# Antibody design against a Deinococcus DUF2283 domain-containing protein

Target, a DUF2283 domain-containing protein from unclassified Deinococcus: MEIRIDEQANAAYIRLASGKVHETRTVGEFHVDYARSGKVLGIEILGLRQYLEKHGSIKIPPRLLQQANAA

Starting Fv, numbered sequentially along each chain: VH: QVQLVESGGGVVQPGRSLRLSCAASGFYFLLYSLHWVRQAPGKGLEWVAVMSSNGDSADYVDSVKGRFTISRDNSKNTLYLQMNRLRAEDTAVYYCARALSFILEVGGKTKTYGMDVWGQGTTVTVSS VL: DIQMTQSPSSLSASVGDRVTITCRASQGISNNLGWYQQKPGKAPKRLIYAASKLDSGVPSRFSGSGSGTEFTLTISSVQPEDFVTYYCLQYYSSRLTFGGGTKVEIK

Computed backbone of the complex, before any changes:
Amino acid sequence: MEIRIDEQANAAYIRLASGKVHETRTVGEFHVDYARSGKVLGIEILGLRQYLEKHGSIKIPPRLLQQANAA
Amino acid sequence: QVQLVESGGGVVQPGRSLRLSCAASGFYFLLYSLHWVRQAPGKGLEWVAVMSSNGDSADYVDSVKGRFTISRDNSKNTLYLQMNRLRAEDTAVYYCARALSFILEVGGKTKTYGMDVWGQGTTVTVSS
Amino acid sequence: DIQMTQSPSSLSASVGDRVTITCRASQGISNNLGWYQQKPGKAPKRLIYAASKLDSGVPSRFSGSGSGTEFTLTISSVQPEDFVTYYCLQYYSSRLTFGGGTKVEIK
């Protein structure tokens, strides 16, 4: 698991698995990158400051972690 | 510019109290856990305490547990260390440091990358 | 708590020498290890994180290796400014611990 912060874009990216991105979907407050298999590859938070003011920390939903580990 | 500035050090008698402050600027305070690290004269580094990024949890080195309280005020971008019942062995330079940190929702586990930015330190001397 | 045994406590080297410093953890910590440099009268500065990743702005002569319980900091060709003190730090647990430090001295 790796995290990148882009302060200029007010965004964070959390890489959960390697692979080629097939599509990106909005899941709650996240933009989630999926492989063709449906495996979760990464999570992007847009509006990072606003997210942190609301939640206090970055909280990854369990189901997205499970989908990053799926075969 | 990322900056941490400690203050509140001084010379005090054993048994007295001091409150240290660490003012943070130039970064998203809520992404970071914050730490106090101390260094006695001529000695190595000793980690003292951590406060989680959201302010919900803390941990301490055993020698200060029950005497020191770490806290943070996210509205002021400031970390504190309340030091009660000070002892001669608490004499040190006290550093504030940040560590990129986040909480995984499952199990509440914290992922950190170690301390990357440090303040200049503030000196605490405990002597009779 | 996780104990970090750093060795040697001091060493002497000449400019251009290869310097190796080791840290041993009392239990497995995966790659949750950092290396820090401290000049006299200054706050520590991070050199290496995740056991082997070079921090921004750190000269390429510094490298880190290891995983689990044994870790090494290497300076491939020591420069005059490198004759200072180095510490390892484990951040596997919420209770962080430093190694005892290694003072690198000019021969």

All structures and binding effects here were computed rather than measured.

## The heavy-chain loops

Step 1 paired heavy F102Y with heavy I103P, which the prediction suggested may render the binder less potent than the starting design. Neither version settled into a reliable pose, so contacts could not explain the decline. The start remained the working design.

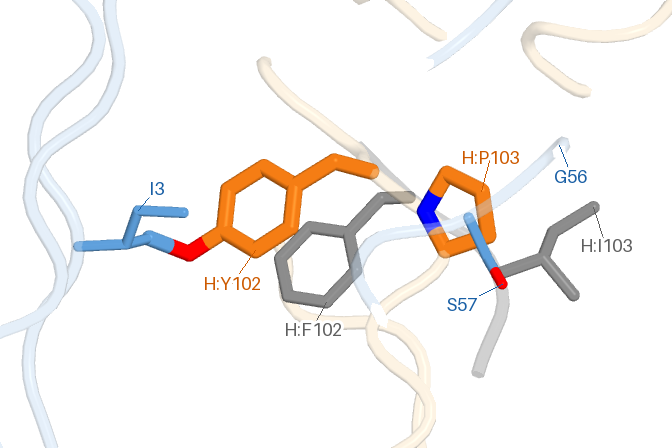
Heavy F102Y and I103P near target Ile3, Gly56 and Ser57, with the old binder overlaid on the new pose (old side chains gray, new orange, target blue). Each close-up shows one of several predicted models, with close polar atoms joined by dashes; the text goes by what most predictions agree on, which may be fewer bonds.

Step 2 made heavy Y28F, which, judged against the working design, conferred improved predicted binding and was kept. A credible pose emerged, with heavy Phe28 against target Glu7, Leu48 and Arg49 and its backbone hydrogen-bonded to Glu7. With no earlier pose for comparison, why removing the hydroxyl helped was unclear.

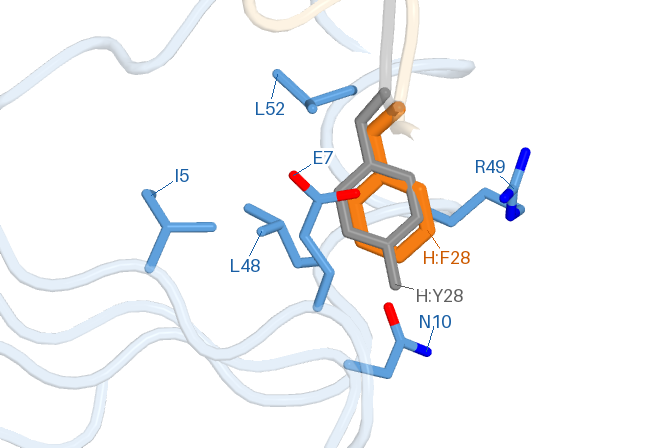
Heavy Y28F among target Glu7, Leu48, Arg49 and Leu52.

For step 3, our model suggested that heavy L31A with heavy V106D greatly enhanced recognition of the target, and both were carried forward. Heavy Leu31 had rested on target Ile5 and Leu52, which alanine only grazed, while heavy Asp106 kept valine's contact with target Pro62 but not Leu65. Heavy Tyr32 now reached target Ile5, and heavy Ser53 hydrogen-bonded to the target Gly56 backbone. Less bulk may have let the loops seat better, though neither replacement was isolated.

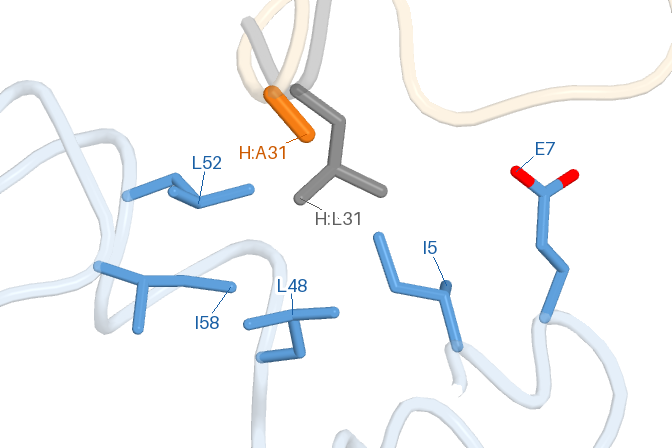
Heavy L31A beside target Ile5, Leu52 and Ile58.

In step 4, the heavy S53V and D106S form was predicted to grip the target less tightly and was dropped. Heavy Val53 leaned on target Ser57 but could not make serine's hydrogen bond to Gly56. Heavy Ser106 still touched target Pro62. The lost bond or lost charge may have outweighed new packing elsewhere.

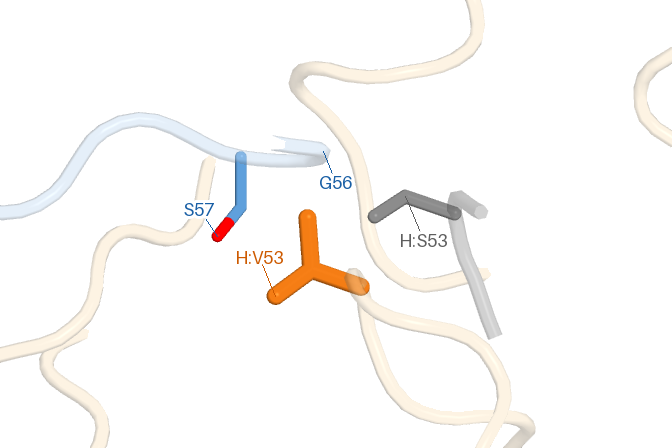
Heavy S53V beside target Gly56 and Ser57.

In step 5, the computed affinity conferred by heavy L30F with heavy I103F trailed far behind that of the working design. Heavy residue 30 stayed on target Leu52 but traded Glu53 for Arg49. Heavy Phe103 preserved the backbone hydrogen bonds to target Ile58 and Ile60. The rings may have fitted poorly, but such similar contacts hardly explained so large a loss.

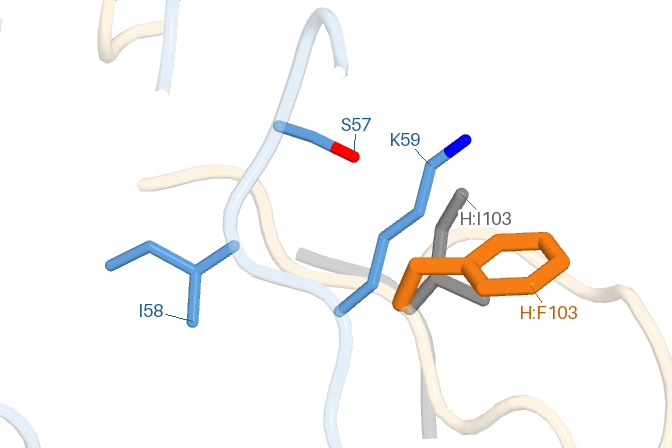
Heavy I103F beside target Ser57, Ile58 and Lys59.

Step 6 introduced heavy L100P and K109E, which the model indicated may render the binder far more potent, and both were adopted. Proline sat on target Ile3 as leucine had, and neither residue at heavy 109 made lasting contact. Heavy Phe28, Leu30 and Ala31 gained packing on target Leu52, Gly56 and Ile5, respectively, while the heavy Ser53 hydrogen bond disappeared. Proline may have stiffened CDR-H3 in a useful shape, although the charge reversal could also have contributed.

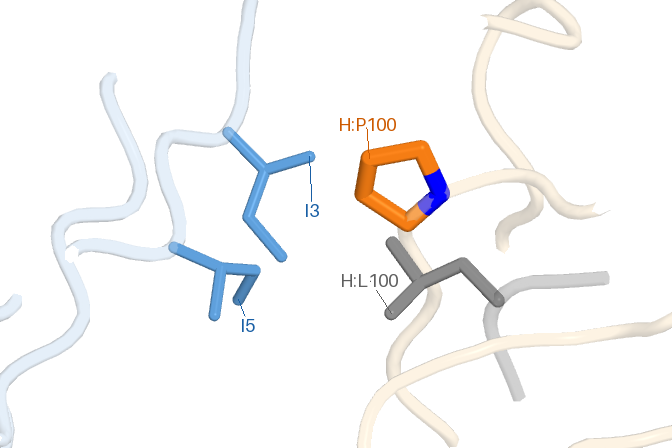
Heavy L100P beside target Ile3 and Ile5.

Step 7 combined heavy S53N and F102W, which, judged against the working design, conferred greatly diminished predicted binding and were discarded. Heavy Ser53 had only brushed target Gly56 and Ser57, whereas heavy Phe102 had nestled against target Ile14, Ile58 and Ile60. The variant had no dependable pose. Tryptophan was plausibly too large for that hydrophobic site, though asparagine could not be cleared.

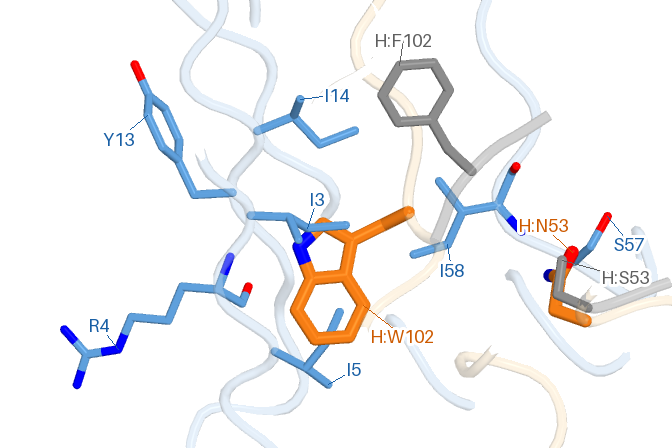
Heavy F102W and S53N, overlaid on the earlier pose, near target Ile3, Ile14, Ser57 and Ile58.

## Around target Glu7 and the N-terminal strand

For step 8, our model suggested that heavy F28Y with heavy Y113G enhanced recognition, and this became the working design. The restored tyrosine kept phenylalanine's contacts and added a hydrogen bond to target Asn10. Heavy Tyr113 had covered target Met1, Glu2 and Ile3, while glycine scarcely reached Ile3. Removing that ring apparently made room: heavy Phe102 gained target Met1 and Ile3, and light Tyr49 hydrogen-bonded to target Glu2.

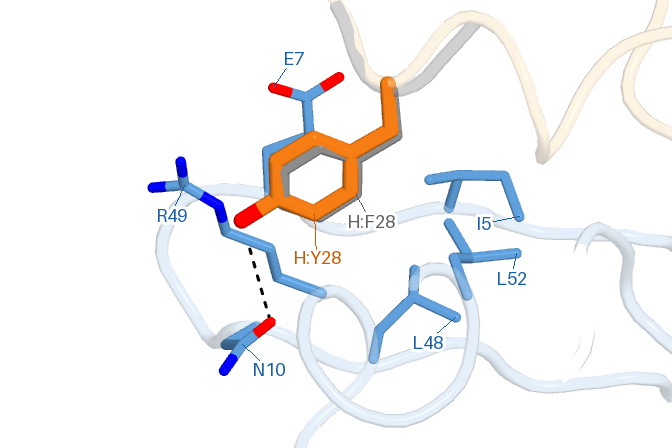
Heavy F28Y among target Glu7, Asn10, Leu48, Arg49 and Leu52.

In step 9, the heavy Y28F and S101T form was modelled to grip about as tightly, and the working design stood. The bond to target Asn10 vanished but the ring's packing remained, and heavy Thr101, like serine, merely skimmed target Ile3 and Ile58. The hydroxyl thus seemed dispensable, pointing indirectly to heavy Y113G as the source of the previous gain.

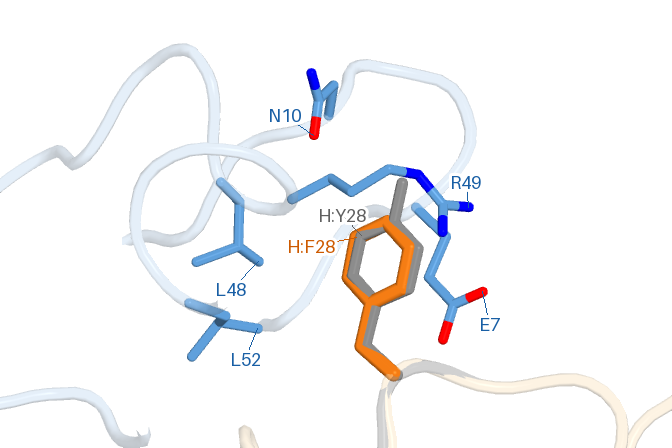
Heavy Y28F among target Glu7, Asn10, Leu48, Arg49 and Leu52.

In step 10, the expected affinity conferred by heavy Y28H with heavy A31F fell far below that of the working design. Heavy Tyr28 had bridged target Glu7 and the Leu48 helix, and heavy Ala31 had fitted against target Ile5. No trustworthy pose remained. Crowding at heavy 31 would agree with step 3, but the smaller, more polar histidine may also have hurt.

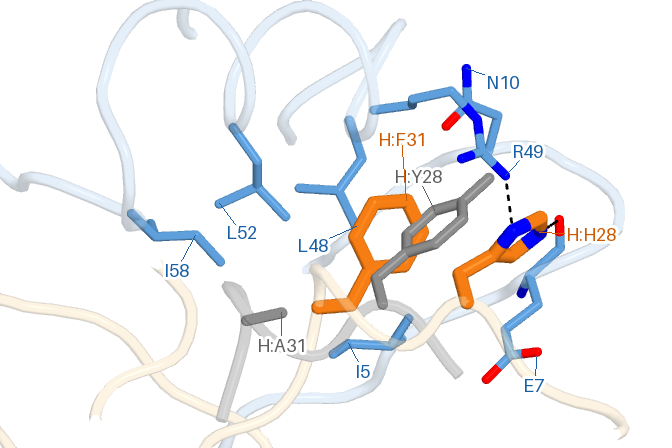
Heavy Y28H and A31F near target Ile5, Glu7, Leu48 and Leu52.

Step 11 made heavy K111D alone, which the prediction suggested may render the binder less potent, so lysine stayed. Lysine had lain against target Met1, whereas aspartate made no sustained contact. Light Asn31 lost its hydrogen bond to the Met1 backbone, and heavy Ala31 and Phe102 each lost some packing. Lysine's long aliphatic stem, its charge, or both probably steadied this edge.

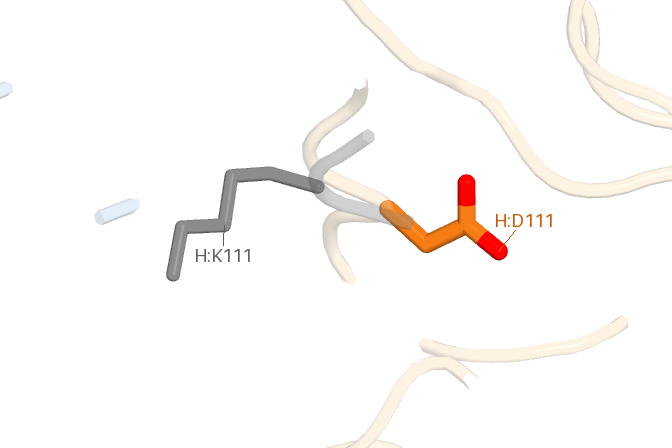
Heavy K111D, with the old binder overlaid on the new pose and no target residue close enough to draw.

Step 12 brought heavy Y28R and L30Y, which, judged against the working design, conferred sharply diminished computed binding and were rejected. Heavy Arg28 formed a salt bridge with target Glu7, but lost Leu48 and Asn10 and sat near the like-charged Arg49. Heavy Tyr30 only grazed target Leu52 and Gly56, where leucine had packed. The salt bridge seemingly could not offset repulsion and looser packing.

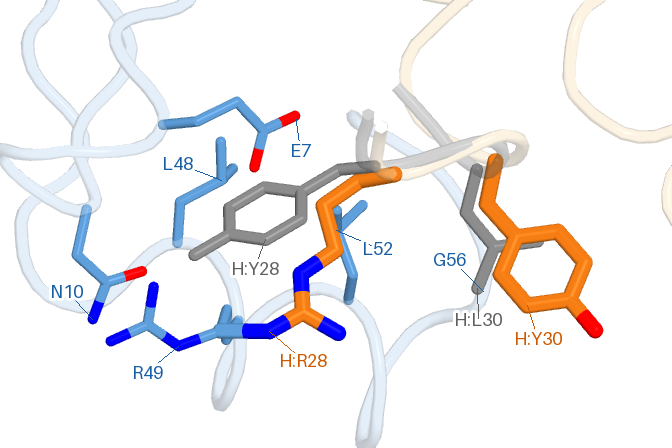
Heavy Y28R and L30Y near target Glu7, Arg49, Leu52 and Gly56.

## The light chain and the interface rim

For step 13, our model suggested that heavy L30Y with light K53H hindered recognition, and neither was kept. Heavy Tyr30 retained target Leu52 but not Gly56, and heavy Tyr28 lost its bond to target Asn10. Light Lys53 had formed a salt bridge with target Glu2, despite the nearby Arg15, while the shorter, mostly neutral histidine hardly reached Glu2. Either replacement could have been responsible.

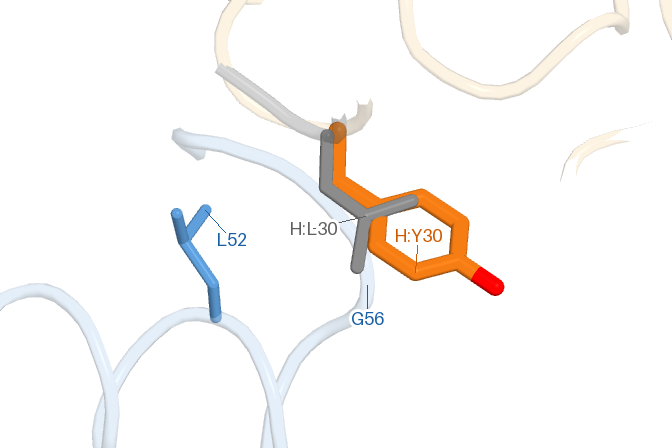
Heavy L30Y beside target Leu52 and Gly56.

In step 14, the heavy L34M and I103T form was predicted to grip about as tightly and was not adopted. Heavy residue 34 had no regular target contact either way. Heavy Thr103 kept the backbone pairing with target Ile58 and Ile60 and added hydrogen bonds to Ser57 and the Ile58 backbone. These may simply have replaced bonds to water.

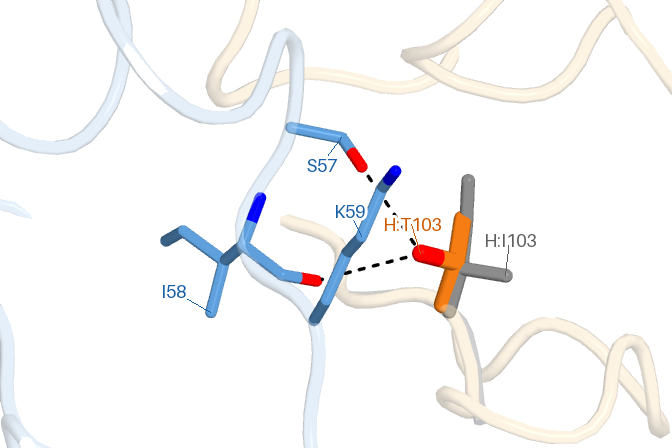
Heavy I103T beside target Ser57, Ile58 and Lys59.

In step 15, the modelled affinity conferred by heavy N54D with light N32Y roughly equalled that of the working design, which was retained. Heavy residue 54 remained marginal, near target Ser57. Light Tyr32 packed against target Met1, which asparagine had only brushed, but light Asn31 lost its bond to the Met1 backbone. The gain and loss may have cancelled.

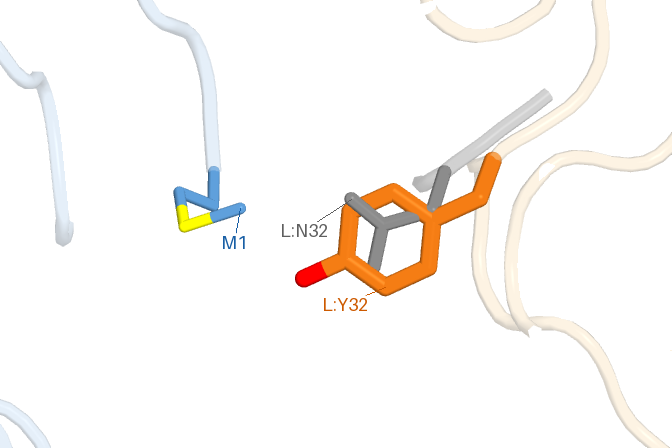
Light N32Y beside target Met1.

Step 16 paired heavy Y28D with heavy K111Q, which the model indicated may render the binder less potent, and both were set aside. Heavy Asp28 kept the backbone bond to target Glu7, but placed a negative charge beside it and lost Leu48 and Asn10. Heavy Gln111 left target Met1, and the light Asn31 bond disappeared, as in step 11. Both changes plausibly contributed.

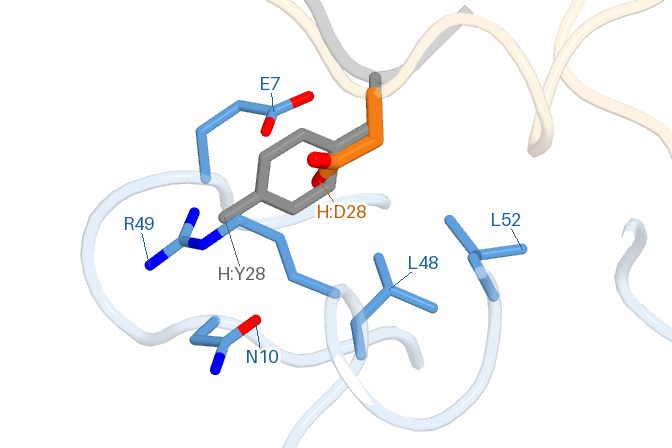
Heavy Y28D among target Glu7, Asn10, Leu48, Arg49 and Leu52.

## The complex and the target's preferences

The best design came from step 8 and carried heavy L31A, L100P, V106D, K109E and Y113G, with heavy 28 back to tyrosine. It had a confident pose and was predicted to bind far better than the start.

Final design: VH: QVQLVESGGGVVQPGRSLRLSCAASGFYFLAYSLHWVRQAPGKGLEWVAVMSSNGDSADYVDSVKGRFTISRDNSKNTLYLQMNRLRAEDTAVYYCARAPSFILEDGGETKTGGMDVWGQGTTVTVSS VL: DIQMTQSPSSLSASVGDRVTITCRASQGISNNLGWYQQKPGKAPKRLIYAASKLDSGVPSRFSGSGSGTEFTLTISSVQPEDFVTYYCLQYYSSRLTFGGGTKVEIK

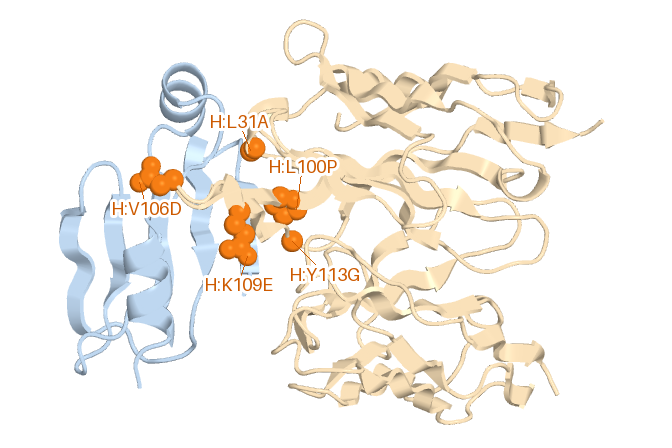
The whole final complex, with the target pale blue, the binder pale orange and side chains differing from the start as orange spheres.

The predictions favored a CDR-H3 that set heavy Phe102 against target Met1, Ile3, Ile14, Ile58, Ile60 and Leu65. Heavy residues 103 and 105 paired through their backbones with the target Ile58–Ile60 stretch, with isoleucine or threonine tolerated at 103, and heavy Leu104 covered target Pro62 and Leu65. Proline at heavy 100 and glycine at heavy 113 accompanied gains, as did acidic residues at heavy 106 and 109, though none was tested alone.

In CDR-H1, they favored phenylalanine or tyrosine at heavy 28, between target Glu7 and Arg49, leucine at heavy 30 against target Leu52, and a small residue at heavy 31 against target Ile5. At the target's N-terminus, they favored heavy Lys111 on Met1, with light Lys53 and Tyr49 engaging Glu2.

They disfavored aspartate at heavy 111 and, with the caution that these came in pairs, charge at heavy 28, aromatic rings at heavy 30, 31 or 103, and larger rings at heavy 102. Close fit appeared to matter more to this target than extra hydrogen bonds.